Designing a nanobody against a bacterial phospholipid methyltransferase

The target is phosphatidylethanolamine/phosphatidyl-N-methylethanolamine N-methyltransferase from Betaproteobacteria.

Target sequence: MPPPDSRHGAGGSRAAQDLVVDSKALQGAGARDSWRTLSGATDRDRARAARDALADTFFAHFLRAPALVGGIVPSSRVLARAMSRHATGYDAIVELGAGGGSITRWLAADHPRAALTVIERSPEMARRLARAWPRAHVHHGCVHERAECLESLPARTVAVSSLPFRSLPADLAHATIAVIERFLLGHRGRSLVQYSYGLREPFAFGSTALAWRRAERVWRNVPPAIVWIAEQAVEGR

Starting nanobody, numbered sequentially: EVQLVESGGGVVQPGGSLRLSCVASRIIFRLDSAAWYRQTPGNQRDWLATIVIKDIISYADSVKGRFTVSRDNAKNTVYLQMNSLRPEDTALYYCRDLRNGYWGQGTLVTVSS

This is the structural model for those sequences.
């Protein structure tokens, strides 16, 4: 587990069996102190540079080989900001399929106190995301493999998804939807933010206890998009 | 190389039942998430059911209520229990591993009088 993966709770109450302080460490360990001495503005600069490089890398891969990035289309700034706006007021955010981080950057910037978890299928993109947002908990893998991760999140967690359900193979789409359903049904305070370009709901739930609502129309996106929110249905409705 | 091995296919009369099995050829490869498909000649494979970790299961409308997916972790095996079989269920049945996308060779099910 890399030390820079600031598991915010890392130093926290875990009494951190934390990194055994390499007490008495020699000059090699002093290098760790040197990094800390340089870390202030330099860490922010490195993270910003990593985010810029990630965006460039993802865009180049998308243009050459969309399949390499899982078919995820880069989100426009307007759409990404709209998605982030609907993640307000939660203790935690989990992003499903981050790609080049076009939405990730706004989630991190707009919700600095929320715990941010990112699930990304591409191992290369996952590594780059972890460098770009060191305080995020980045998991390499598919959403359907991460049911336990989602179950462990706080009760007031919002999932934010840019997954291309219409393009996924049927087994992956249904597996992913089933895991999302379990997440949403696990606590009433949970929701899913997903966009679509079509007029219909992003996908159908198997459970009648879950419902979609349109949260916002994003007209300044090409093509125009709709931001949808799914949550447990209100009783009697 | 990992291969998925389906078994349990055969000939059965309408209304009958069969249980298909799917296991990975290599013991260290966990079959945690799997899907069942079927294919008739000249057509694409049709998705039937998916089981993922924590036994989260989905079914296609065409088989819901008649087919049941299950898993035996001790045997590293995923099952498809097919009940109330119809002639339209005659097909080559495939298992797919969701993590890596491996396919098996298929097992033939024939429903005929």
């Amino acid at each position: 587990m890399p030390p820079p993966d600031s598991r915010h709770g890392a130093g926290g109450s875990r009494a951190a069996q934390d990194l055994v302080v390499d007490s008495k460490a020699l000059q090699g360990a002093g290098a760790r102190d040197s990094w800390r001495t340089l870390s202030g503005a330099t860490d922010r600069d490195r993270a910003r540079a990593a985010r810029d490089a990630l965006a460039d890398t993802f865009f180049a891969h998308f243009l050459r080989a969309p399949a390499l990035v899982g078919g995820i289309v880069p989100s426009s700034r307007v759409l990404a900001r709209a998605m982030s706006r609907h993640a307000t007021g939660y203790d935690a955010i989990v992003e499903l399929g981050a790609g080049g981080g076009s939405i990730t950057r706004w989630l991190a910037a707009d919700h600095p106190r929320a715990a941010l978890t990112v699930i990304e299928r591409s191992p290369e993109m996952a590594r780059r995301l972890a460098r770009a947002w060191p305080r995020a908990h980045v998991h390499h893998g598919c959403v359907h493999e991460r049911a336990e991760c989602l179950e462990s999140l706080p009760a007031r967690t919002v999932a934010v998804s840019s997954l291309p359900f219409r393009s996924l193979p049927a087994d992956l789409a249904h597996a992913t939807i089933a895991v999302i359903e379990r997440f949403l049904l696990g606590h009433r305070g949970r929701s899913l933010v997903q966009y679509s370009y079509g007029l219909r709901e992003p996908f159908a739930f198997g459970s009648t206890a879950l419902a979609w609502r349109r949260a916002e129309r994003v007209w300044r996106n090409v093509p125009p998009a709709i931001v949808w929110i799914a949550e447990q249905a209100v009783e009697g409705r | 190389e990992v291969q998925l091995v389906e078994s349990g296919g055969g000939v059965v009369q309408p209304g009958g039942s069969l249980r298909l099995s799917c296991v990975a050829s290599r013991i260290i490869f966990r079959l945690d998430s799997a899907a069942w498909y079927r294919q008739t000649p000249g057509n694409q494979r049709d998705w039937l059911a998916t089981i993922v970790i924590k036994d989260i299961i989905s079914y296609a409308d065409s088989v819901k209520g008649r087919f049941t997916v299950s898993r035996d972790n001790a045997k590293n095996t995923v099952y498809l229990q097919m009940n109330s079989l119809r002639p339209e269920d005659t097909a080559l049945y495939y298992c797919r591993d969701l993590r890596n996308g491996y396919w098996g060779q298929g097992t033939l099910v024939t429903v005929s009088s």

All structures and binding effects described here come from computation rather than experiment.

1. What do I56Q and R99K do together? The binder's I56, in CDR2, rests against target residues A178, V179 and R182, while its R99, in CDR3, forms a salt bridge with the target's E145. Prediction: Binding is much weaker than for the starting design, which remains the incumbent. No reliable pose emerges. Glutamine may be too polar for the alanine and valine surface, or lysine may pair less well with E145.

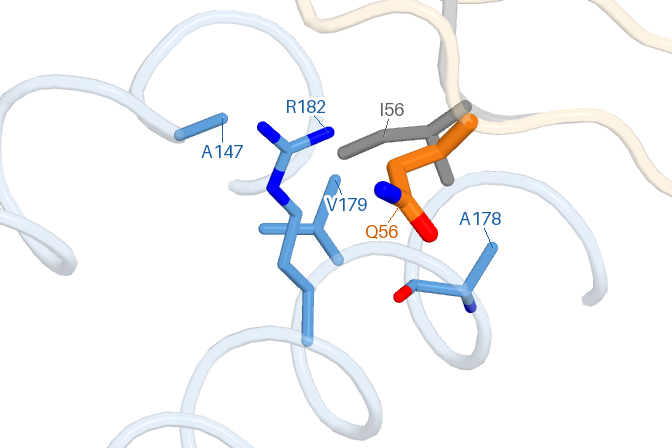
I56Q overlaid on the earlier pose near target A178, V179 and R182, with the old side chain gray, the new one orange and target residues blue. Only one of the repeated predictions is pictured each time, with dashes for its possible hydrogen bonds; the discussion ignores those that don't recur across predictions.

2. How about K54S with I56R? Besides replacing I56, this changes the CDR2 lysine that touches target E148 and R182 and hydrogen-bonds to R182 through its own backbone. Prediction: The variant scores far below the incumbent. Its placement is uncertain. An arginine at 56 could be repelled by the target's R182, though K54S may also contribute.

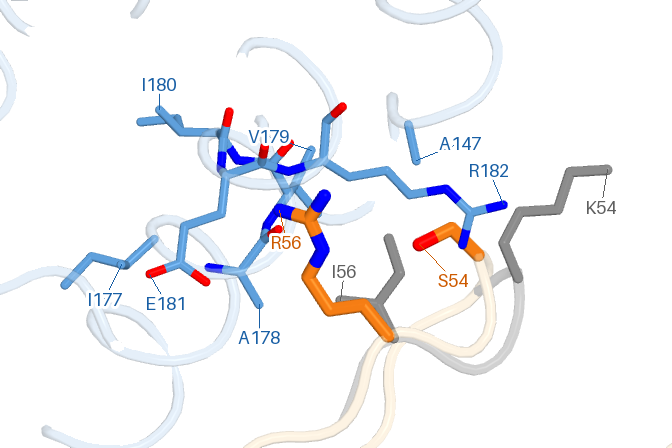
I56R and K54S overlaid on the earlier pose near target A147, A178, V179 and R182.

3. What happens with I56Y and S58E? Next to I56 and its patch of target helix, the binder's S58 only grazes target H174 and A178. Prediction: The pair is strongly deleterious, and the model cannot dock it with confidence. Tyrosine may be too bulky for the isoleucine's place, but the added charge at 58 is also a suspect.

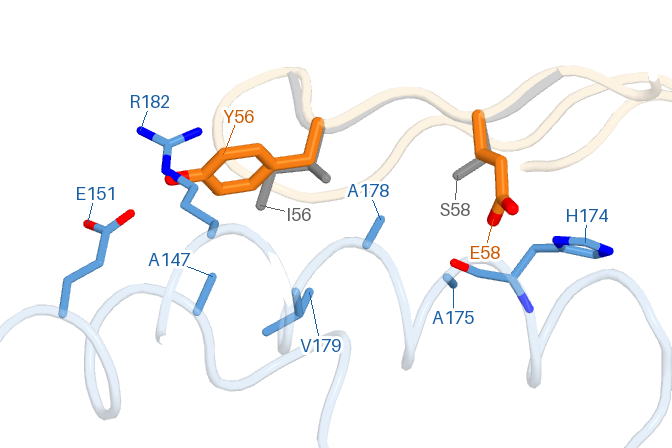
I56Y and S58E overlaid on the earlier pose near target H174, A178, V179 and R182.

4. What about K54A plus L98I? The binder's K54 meets target E148 and R182, and its L98, in CDR3, lies against target H144, D171 and L172. Prediction: The effect is about neutral, so the incumbent stays. I98 keeps the leucine's partners, as suits a similar hydrophobic side chain, while A54 just brushes target A147 and R182. The lysine's contacts seem dispensable here.

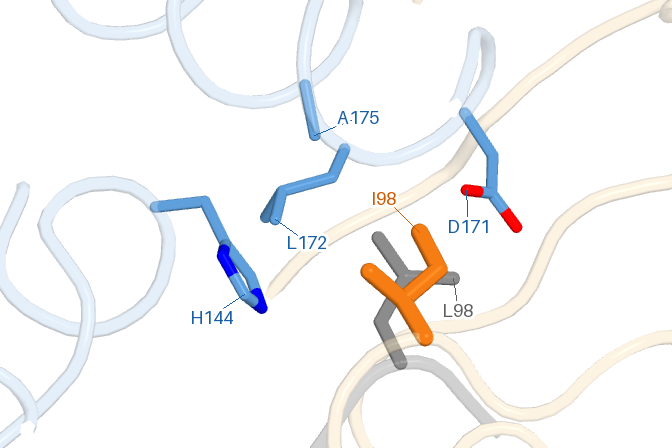
L98I beside target H144, D171, L172 and A175.

5. How does V52Y fare alone? This CDR2 valine nestles against the target's H144 and A175. Prediction: Affinity is far lower. There is no dependable pose to inspect, but a space that fits valine probably cannot hold a large aromatic ring.

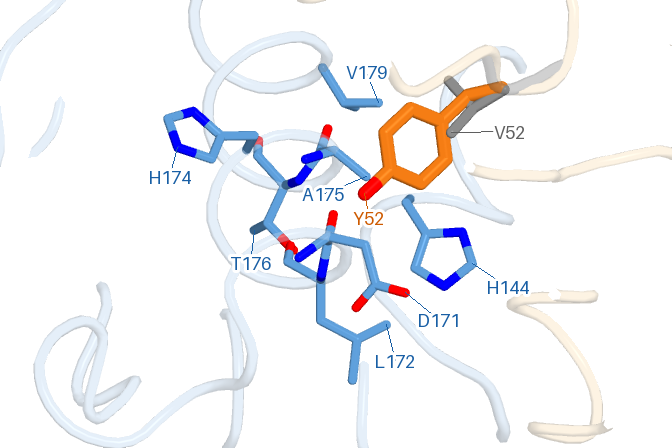
V52Y overlaid on the earlier pose near target H144, L172 and A175.

6. What comes of S58G with L98D? The binder's S58 sits at the edge of target H174 and A178, while its L98 covers target H144, D171 and L172. Prediction: Binding is sharply diminished, with no convincing pose. Aspartate would trade hydrophobic contact for a negative charge beside the target's D171, a plausible cause, although glycine could also loosen CDR2.

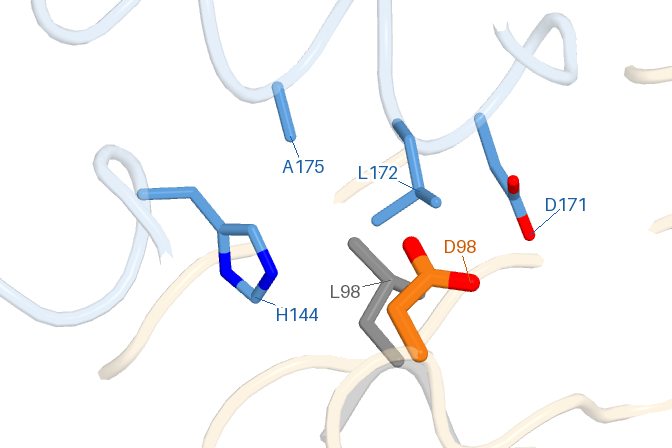
L98D overlaid on the earlier pose near target H144, D171 and L172.

7. What does I53P do? The binder's I53, in CDR2, makes only glancing contact with target H144 and A147. Prediction: The mutation greatly boosts binding, and this variant becomes the incumbent. P53 sits against target E145, and the binder's S33 gains a hydrogen bond to that same glutamate, while its K54 eases away from target E148. Proline restricts the backbone, so it may hold the loop in a shape that suits this surface.

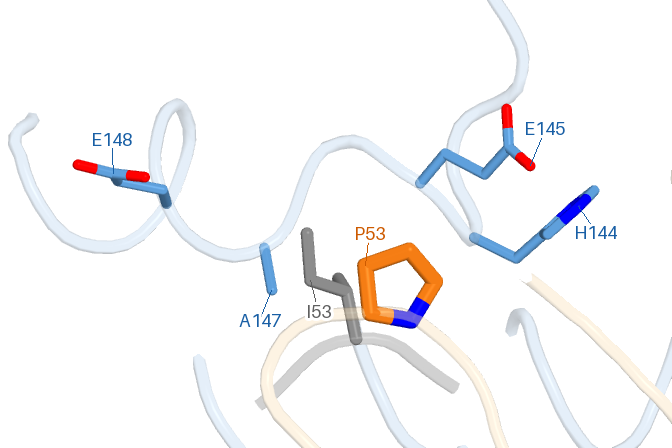
I53P beside target H144, E145, A147 and E148.

8. What if T50L and R99V join P53? In the incumbent, CDR2's T50 touches target A175, and CDR3's R99 pairs with target E145. Prediction: This variant scores well below the incumbent. L50 reaches target H174 and A175, and V99 still touches E145 but cannot form a salt bridge. The binder's K54 gains one with target E151, yet its S33 loses the bond to E145, and its A35 and W47 lose contact with target D171 and A170, respectively. Either the missing charge or the bulkier leucine could be responsible.

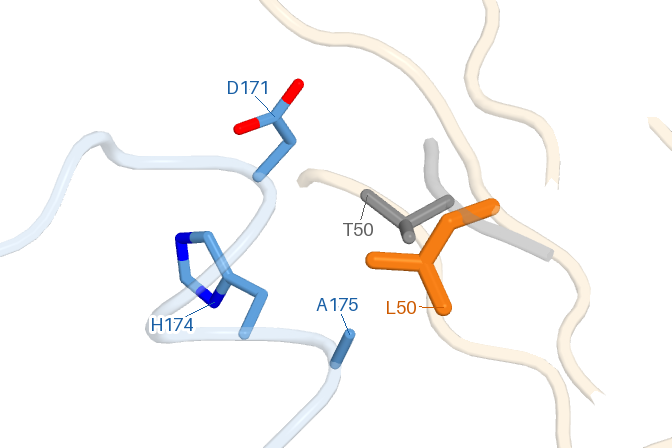
T50L beside target D171, H174 and A175.

9. What is the effect of S33A? This CDR1 serine hydrogen-bonds to the target's E145. Prediction: Binding is much weaker, and no trustworthy pose is found. Alanine differs only in lacking the hydroxyl, which suggests that this hydrogen bond matters a great deal.

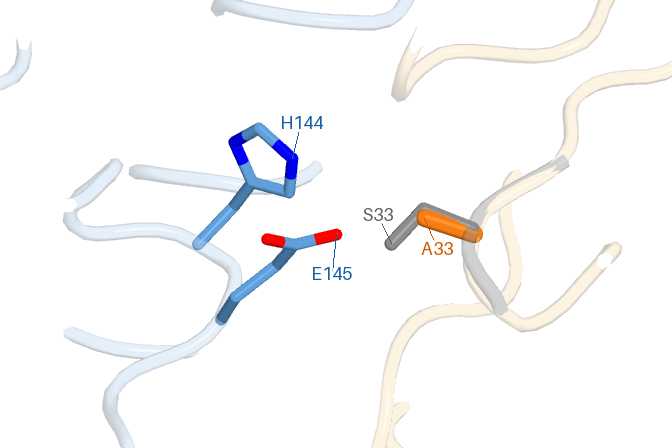
S33A overlaid on the earlier pose near target H144 and E145.

10. How do S33P and R96K fare? The binder's S33 bonds to target E145, and its R96, in CDR3, makes a salt bridge with target D171. Prediction: Affinity falls steeply, and the pose is unresolved. Proline, like alanine, lacks the hydroxyl, which may be explanation enough. Whether lysine could serve at 96 remains open.

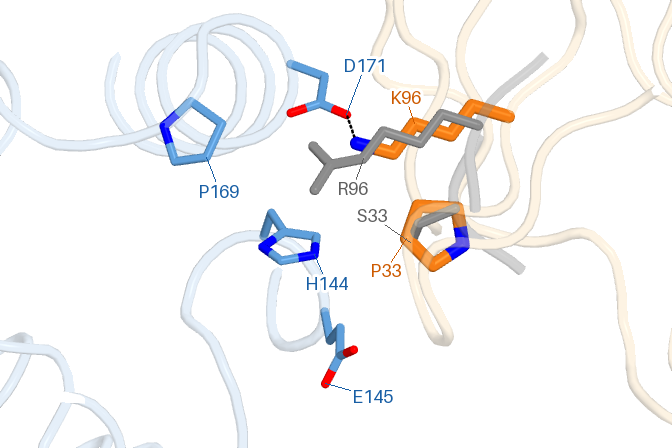
S33P and R96K beside target H144, E145, P169 and D171.

11. What happens when V52T accompanies I56Y? The incumbent's V52 contacts target H144, and its I56 lies on target A178, V179 and R182. Prediction: The combination is highly deleterious. The nanobody docks differently, with T52 against target G206 and Y56 against target H174, I177 and G206. The original site may favor compact hydrophobic residues at both positions, though these two effects cannot be separated.

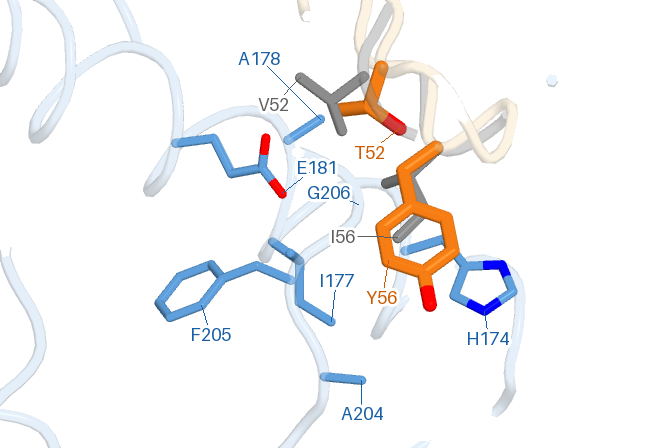
I56Y and V52T with the old binder overlaid on the new pose, near target H174, I177 and G206.

12. What about K54R with L98I? The incumbent's K54 now only skims target A147, E148, E151 and R182, and its L98 touches target D171. Prediction: Binding is stronger, and both mutations pass into the new incumbent. R54 forms a salt bridge with target E151, despite lying near the positively charged R182. I98 contacts target H144, D171 and L172, and the binder's S33 also settles against target E145. Since L98I appeared earlier in a neutral pair, the salt bridge is a tempting explanation, but neither mutation is tested alone.

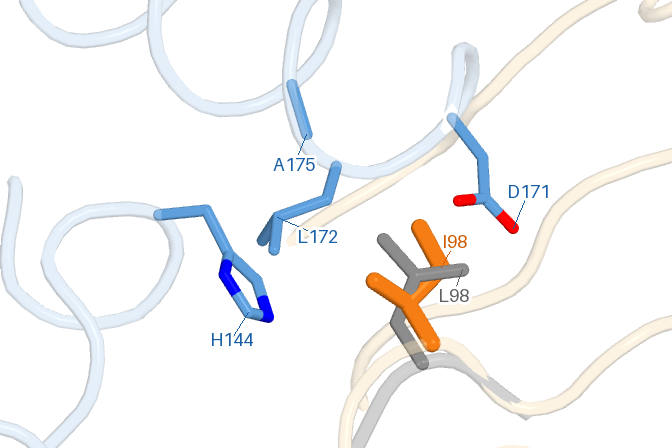
L98I beside target H144, D171, L172 and A175, with the old binder overlaid on the new pose.

13. What do A35V and R96E do? The binder's A35, in CDR1, and its R96 both press on target D171, the arginine through a salt bridge. Prediction: The variant scores far below the incumbent and has no credible pose. Glutamate would probably turn attraction to D171 into repulsion, and valine may add crowding.

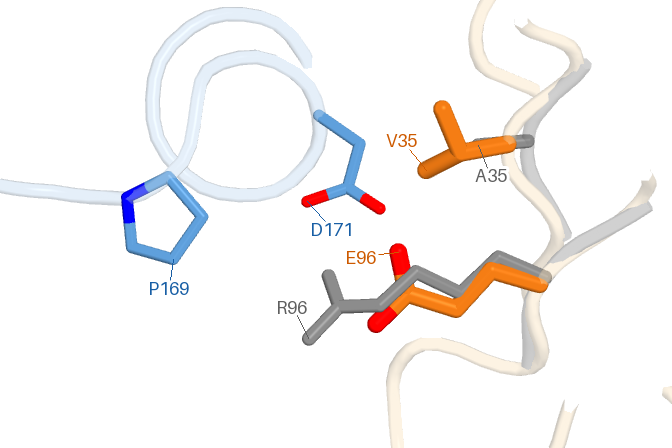
R96E and A35V overlaid on the earlier pose near target P169 and D171.

14. How does D32K with T50N fare? The binder's D32, in CDR1, sits close to the like-charged target E145, and its T50 now contacts target D171. Prediction: The pair is beneficial, and the incumbent takes on both mutations. The pose shifts, with K32 lying against E145 and N50 touching D171 and hydrogen-bonding to its backbone. Relief of charge repulsion and the added hydrogen bond could each contribute.

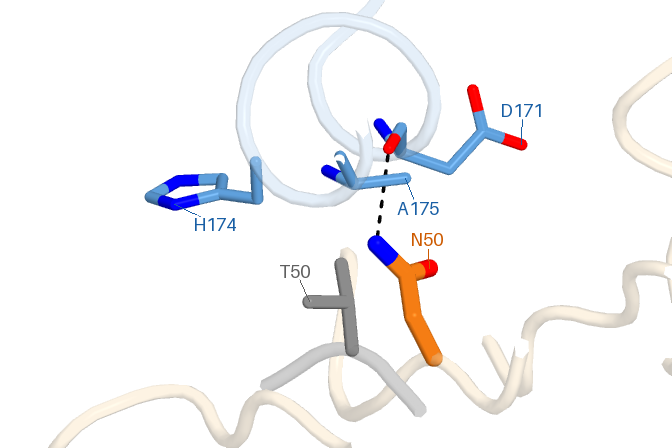
T50N beside target D171, H174 and A175.

15. What does Y102K do? This CDR3 tyrosine has no consistent contact with the target. Prediction: Affinity is essentially unchanged, and the incumbent stays. K102 makes no lasting contact either, which probably explains the result. The binder's K32 loses its contact with target E145, at no apparent cost.

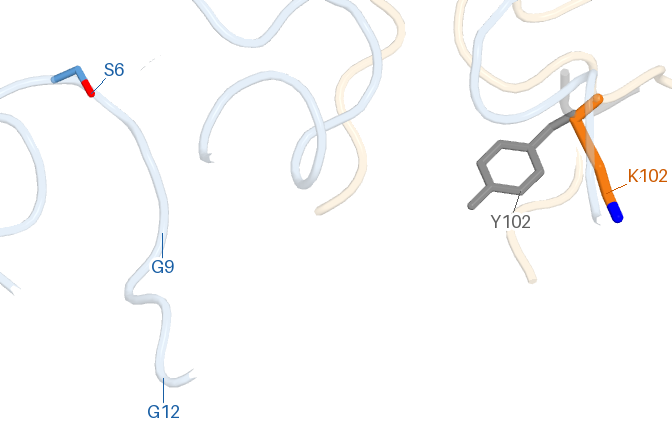
Y102K with target S6, G9 and G12.

The best design overall is variant 14, which carries D32K, T50N, I53P, K54R and L98I. Its predicted binding is much stronger than that of the starting nanobody, and its interface is modelled with confidence.

Final sequence: EVQLVESGGGVVQPGGSLRLSCVASRIIFRLKSAAWYRQTPGNQRDWLANIVPRDIISYADSVKGRFTVSRDNAKNTVYLQMNSLRPEDTALYYCRDIRNGYWGQGTLVTVSS

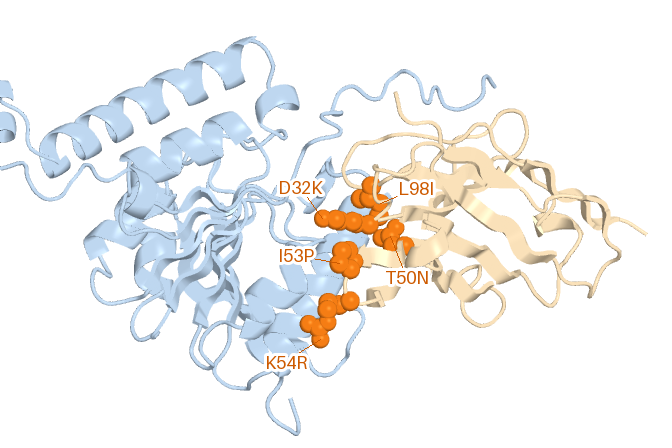
The whole final complex, with the target pale blue, the binder pale orange and side chains that differ from the start as orange spheres.

So what does this target want? The predictions favor a binder built around two target acids. D171 is surrounded by the binder's small A35, a salt bridge from R96, and hydrogen bonds from N50 and the framework residue Y37, with W47 covering target A170, D171 and H174. E145 takes a hydrogen bond from the binder's S33 and a salt bridge from R99, with P53 and K32 alongside. At the edge, the binder's R54 pairs with a third target acid, E151.

Around these polar anchors, the predictions favor compact hydrophobic side chains on the binder: valine at 52 against target H144, isoleucine at 56 against target A178 and R182, and isoleucine or leucine at 98 by target H144, D171 and L172.

The clearest single-mutation lessons are to keep proline at binder position 53, keep the hydroxyl at 33 and avoid tyrosine at 52. Less certainly, because the evidence comes from paired mutations, the predictions argue against acidic residues at 32, 96 or 98, polar or bulky replacements at 56, and giving up the arginine at 99.